# Side-Chain Requirements of a Minibinder for a Halosegnis Phosphatase

A loop glutamate, flanked by another glutamate and a glycine, marked the site studied on this protein-tyrosine-phosphatase from Halosegnis. The surrounding surface combined further acidic residues with prolines and tyrosines.

Target sequence: MDERAGLALTEIEPELFLGNVHAAKGGHGREFNHVLTVSESTQPLTTDHQPLQDNQTISYEQSEAAVELARERYREEGSLLIHCSAGLSRGVTVMATMLTAEGVYPSFEYAVAKIQQSQPEAYPNPALLEQAERYLGRNIEQSVVHHGR

Starting 64-residue minibinder: MLEEKLAELLRWLRAARPTTKAEVRRELERRLPGMPFPEKEVIRRAVSRAYVEAKAERERRARR

A model of the two together, with the target as the first chain:
């Protein structure tokens, strides 16, 4: 369990990882073919950068671009890390949206539950939920968003 | 049956030795229509894991 040591890095599907900033800094013995950073700053391992705010200022175009790139990298050969700063919110939302849109999971709520099986502290970012609903073309149950747990 | 379909796909994986995720995804889509989603997920995840493991083994042997 690496949560207390600063590193958060979890494999959600074969060759698909969710992590925090430390996962993208390296030095933990794992390498990735693609590292999508959705927080403000790139990191040493970053290959793709699509910054998202985790507040009300986020635009749909930014959310859409991040999800589209995640889908492209997921389809490409090799491993993909999606990460944000703490690894529990923005990255979770992008990944859940991508997996739902790709048909890997049948719904956003299902995707969040699967991620939470491996990373119980992961919760979708409430500011991004509306954007995910728009991207997927369907409503998402508000219960997937926990305010402070 | 879930176990029979999984065994068929794993045999295909060993015989065909696909080199890309796209090949594996196409074969899953070809072989699994009509199966309930929970069963598809079990098979897809297991076959995808086997693909990753087979690829890693090939890469390891190539380095010797």

All structures and binding outcomes described here were computed rather than measured. Each candidate was made from the baseline, the best design so far, and compared with it. Mutations always refer to the binder, which met the target through its second helix (K21, R25) and its third (F37 to K55).

## 1. E41->G and R44->K

In the third helix, E41 hydrogen-bonded to target Y110 and paired with target K114, while R44 formed a salt bridge with target E13. The predicted binding verdict was greatly worsened. The candidate could not be placed reliably on the target. Glycine removed a carboxylate and may have loosened the helix, although its effect was not separated from that of lysine.

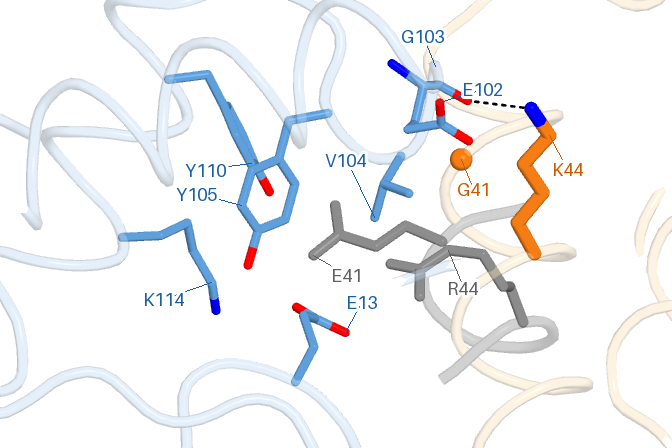
E41->G and R44->K near target E13, Y110 and K114, with old side chains gray, new ones orange and target residues blue. These views use one predicted model apiece and draw its polar contacts as dashes; some don't hold up in repeat predictions, and the text doesn't count them.

## 2. F37->Y and R45->Q

F37 lay against target Y105, P106 and Y110, and R45 engaged target I12, E13 and P14. These mutations likely made a looser binder than the baseline. Y37 hydrogen-bonded to the backbone of target V104 but left Y105, while Q45 retained only target E13, without a salt bridge. The new bond may not have repaid those losses.

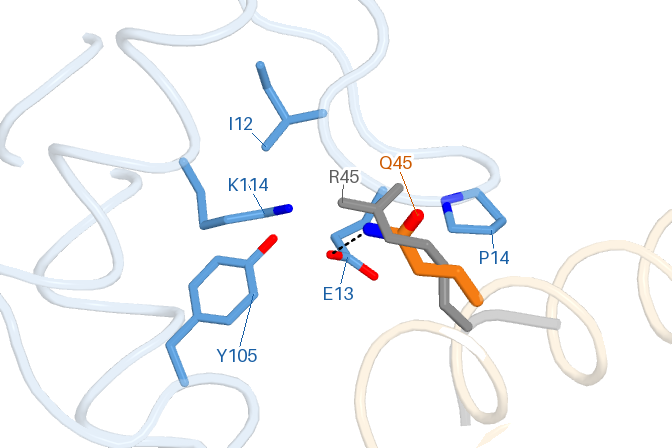
R45->Q beside target I12, E13 and P14.

## 3. Y51->Q and K55->R

Late in the third helix, Y51 hydrogen-bonded to target E77, the loop glutamate, and K55 bridged target E15 and E77. The candidate showed a large loss of predicted affinity. R55 kept both salt bridges, but Q51 found no lasting partner, and binder K21 lost its hold on E77. Glutamine was perhaps too short to replace tyrosine.

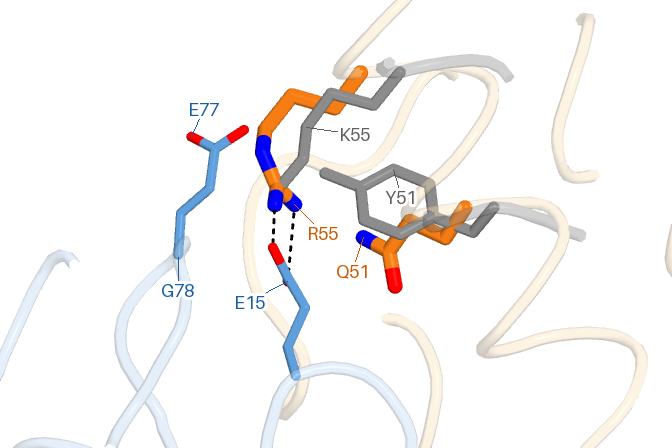
Y51->Q and K55->R near target E15, E77 and G78.

## 4. E41->D and R45->P

E41 contacted target Y110 and K114. R45 bound target I12, E13 and P14, but also sat near the positive K114. The model indicated a probable improvement, and this candidate became the baseline. D41 kept the hydrogen bond and salt bridge despite approaching target E13, and P45 rested on P14. Relief of the repulsion with K114 may have outweighed the lost bonds, including that between binder K55 and target E15. Removing arginine had not sufficed in candidate 2, however.

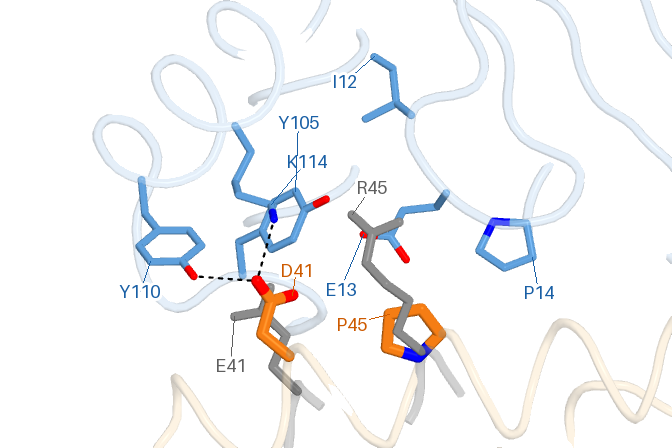
E41->D and R45->P with target E13, P14, Y110 and K114.

## 5. S48->M and V52->L

One helical turn apart, S48 touched target P14 and V52 touched target E15. Predicted binding improved, and both mutations were carried forward. M48 and L52 kept the same partners, and their larger nonpolar side chains plausibly buried more surface. Elsewhere, binder R25 moved from target R75 and E102 to Y74, taking over a backbone hydrogen bond from binder K21.

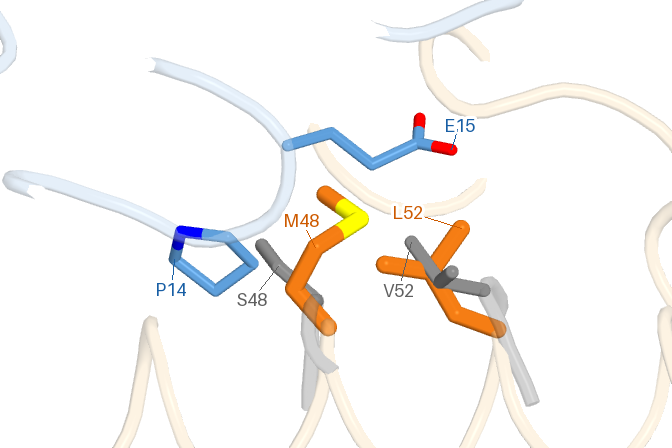
S48->M and V52->L beside target P14 and E15.

## 6. R25->Q and P45->A

R25, in the second helix, lay along target Y74 and bonded to its backbone, while P45 met target P14. The mutations were predicted to make a much looser binder. A45 still reached P14, but Q25 only grazed Y74. Loss of the long arginine was a plausible cause, though alanine may have contributed.

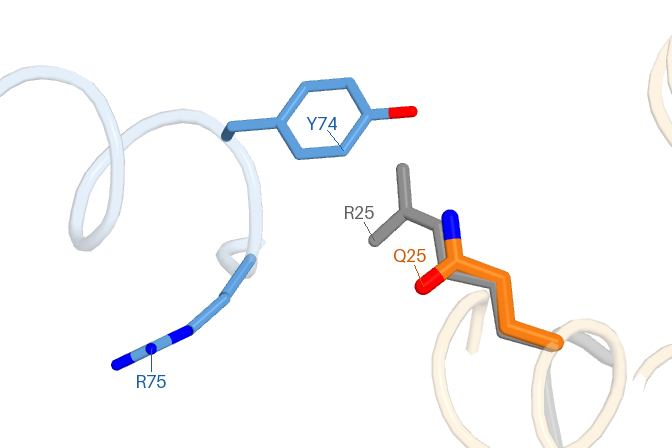
R25->Q beside target Y74 and R75.

## 7. A22->G and K55->E

A22, in the second helix, brushed target E77, with which K55 formed a salt bridge. Predicted affinity fell. G22 remained at the fringe of the interface, and E55 had no stable contact. Reversing the charge probably cost the attraction to this acidic loop, and glycine may have weakened the helix.

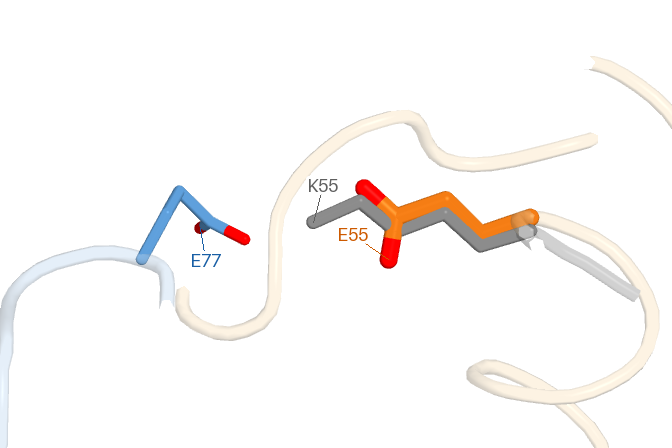
K55->E near target E77.

## 8. F37->W and R44->Y

F37 covered target Y105, P106 and Y110, while R44 paired with target E13 and leaned on V104. The computed outcome was a probable impairment, and a large one. W37 added target V104 to its contacts, but Y44 disengaged. The larger ring apparently could not compensate for the missing salt bridge, and may itself have fitted poorly.

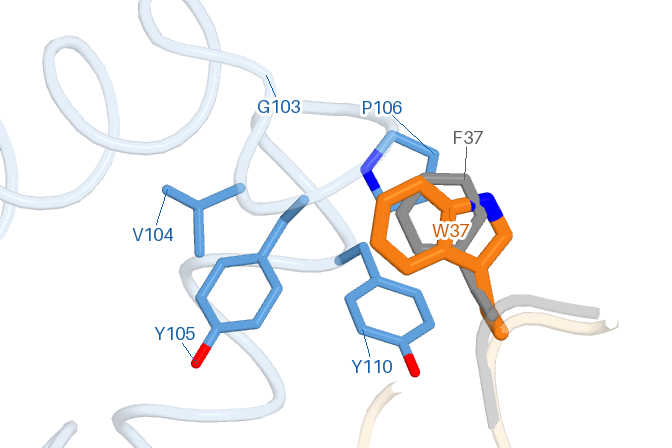
F37->W with target V104, Y105, P106 and Y110.

## 9. P38->K and D41->A

Early in the third helix, P38 skimmed target Y110, and D41 bonded to target Y110 and K114. The predicted verdict was worsened binding. K38 made no persistent contact, and A41 scarcely reached Y110. Alanine offers neither a side-chain hydrogen bond nor a charge, which probably explained part of the decline.

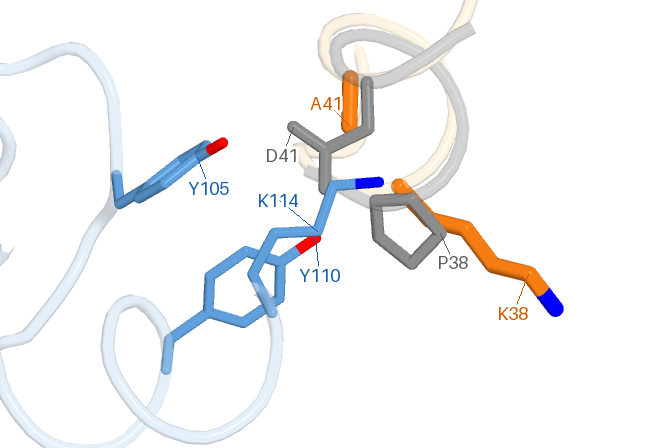
P38->K and D41->A near target Y105, Y110 and K114.

## 10. K21->Q and R25->I

K21 paired with target E15, lay against E77 and hydrogen-bonded to the backbones of target E76 and G78. R25 held target Y74. The candidate was expected to bind far more loosely than the baseline. Q21 kept E76 and E77 and gained the Y74 backbone, but lost E15 and G78, while I25 hardly met Y74. Neutral side chains seemed poor substitutes for cations among these carboxylates and carbonyls.

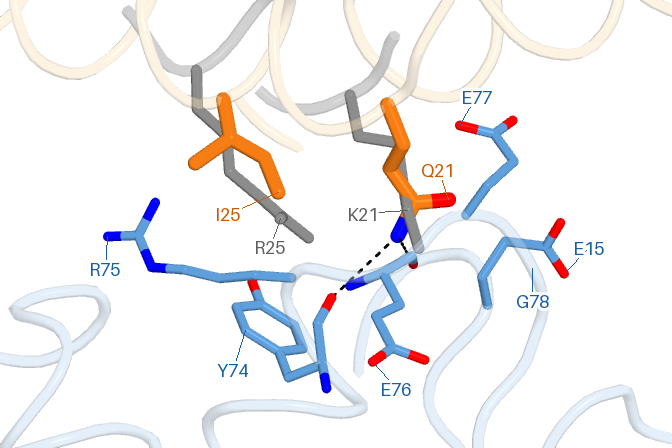
K21->Q and R25->I with target E15 and Y74 through G78.

## 11. K21->H and L52->R

K21 linked target E15 to the E76–G78 loop, and L52 rested against the same E15. Predicted affinity dropped sharply. R52 kept its contact and added a salt bridge to target E11, but H21 retained only E77. Histidine, shorter and mostly uncharged, probably could not reproduce the lysine's network.

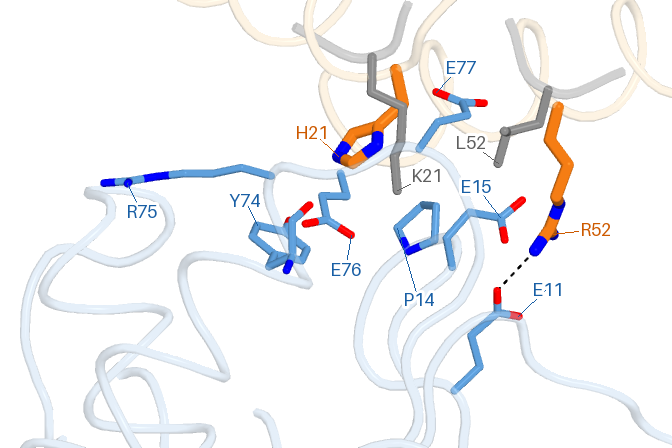
K21->H and L52->R near target E11, E15, E76 and E77.

## 12. M48->R and Y51->F

M48 sat on target P14, and Y51 hydrogen-bonded to target E77. Modelling pointed to a probable impairment. R48 still met P14, but F51, lacking the hydroxyl, lost E77, and binder R25 slipped from target Y74 toward the like-charged R75. As in candidate 3, the tyrosine's hydrogen bond appeared to matter, though neither candidate isolated it.

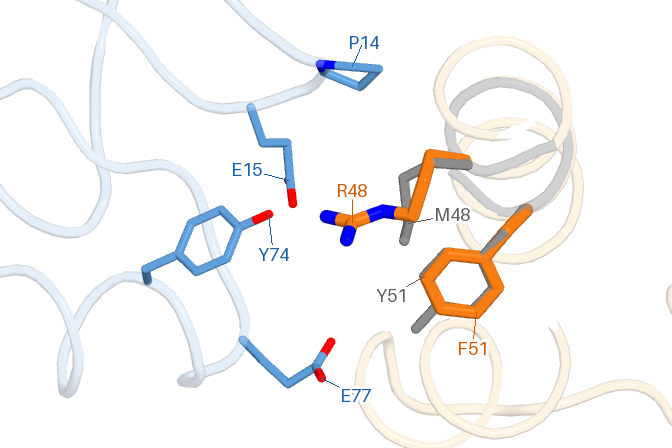
M48->R and Y51->F with target P14, E15, Y74 and E77.

## 13. P33->V and F37->P

P33 lay in a binder loop with no regular target partner, whereas F37 touched target Y105, P106 and Y110. The predicted verdict was improved binding, and both mutations entered the baseline. V33 stayed out of contact, and P37 kept P106 and Y110 but not Y105. The contacts did not explain the gain. Proline may have suited the start of the third helix, or valine may have relaxed the preceding loop.

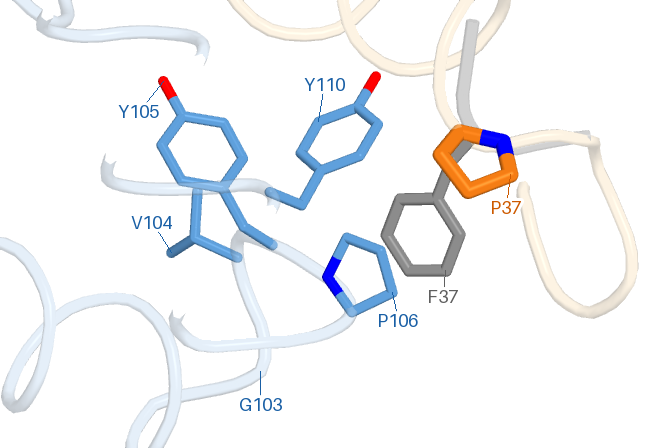
F37->P beside target Y105, P106 and Y110.

## 14. R25->W and R44->L

R25 now bonded to both the backbone and side chain of target Y74, and R44 contacted target E13 and V104. The mutations likely made a far looser binder, by the model's estimate. No dependable binding geometry emerged. Two hydrophobic replacements presumably sacrificed the arginines' polar bonds and their attraction to an acidic surface.

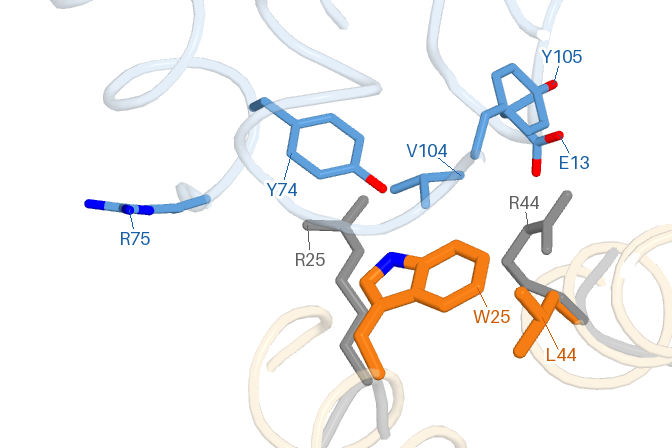
R25->W and R44->L, laid onto the baseline's pose, near target E13, Y74 and V104.

## 15. R25->K and M48->W

R25 was anchored on target Y74, and M48 covered target P14. The result was a large loss of predicted affinity. The modelled complex was too uncertain to assign contacts. Lysine preserved the charge but not arginine's hydrogen-bonding geometry, and tryptophan may have been too bulky; either could have been responsible.

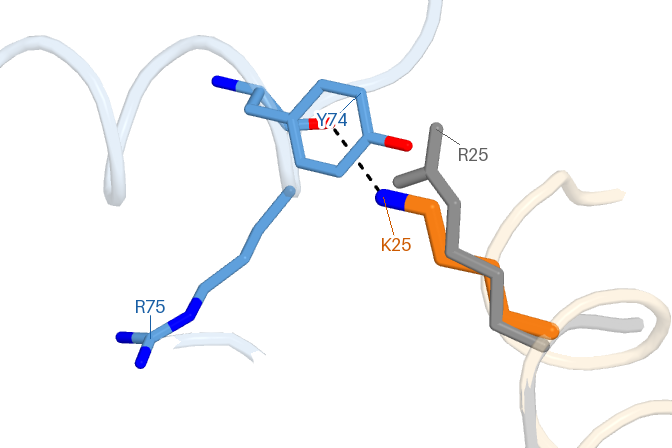
R25->K beside target Y74 and R75.

## 16. K21->E and R25->D

K21 engaged target E15 and the E76–G78 loop, next to the contact between R25 and target Y74. Severe impairment was predicted. The binder had no trustworthy placement, plausibly because the new carboxylates faced target glutamates and could not donate hydrogen bonds to backbone carbonyls.

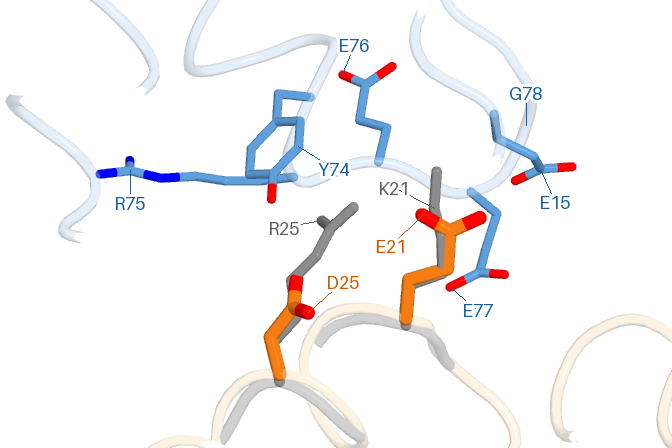
K21->E and R25->D, laid onto the baseline's pose, near target E15 and Y74 through G78.

## The final design and the target's preferences

Candidate 13 was the best design overall, with predicted binding far better than that of the start and a confidently modelled interface. It carried P33->V, F37->P, E41->D, R45->P, S48->M and V52->L.

Final sequence: MLEEKLAELLRWLRAARPTTKAEVRRELERRLVGMPPPEKDVIRPAVMRAYLEAKAERERRARR

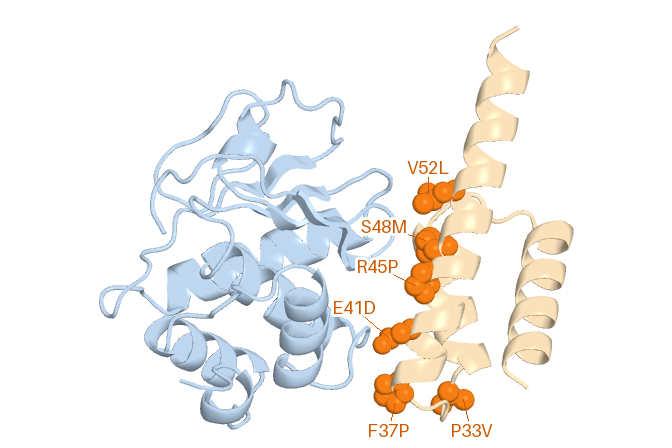
The final complex, with the target pale blue, the binder pale orange and side chains that differ from the start as orange spheres.

Because mutations came in pairs, preferences at single positions remained inferences. Around target E15 and Y74–G78, the predictions favored a binder with lysine at 21, arginine at 25, tyrosine at 51 and a positive charge at 55. They also favored arginine at 44 for target E13 and a short carboxylate at 41 for target Y110 and K114. Nonpolar side chains of moderate size completed the interface: proline at 37 against target P106 and Y110, proline at 45 and methionine at 48 over target P14, and leucine at 52 against target E15.

The predictions disfavored candidates that neutralized or reversed the charged anchors, introduced glycine into the helices, or placed tryptophan at the interface. Even exchanges between lysine and arginine appeared only in candidates predicted to bind much worse, suggesting that reach and hydrogen-bonding geometry should be preserved along with charge.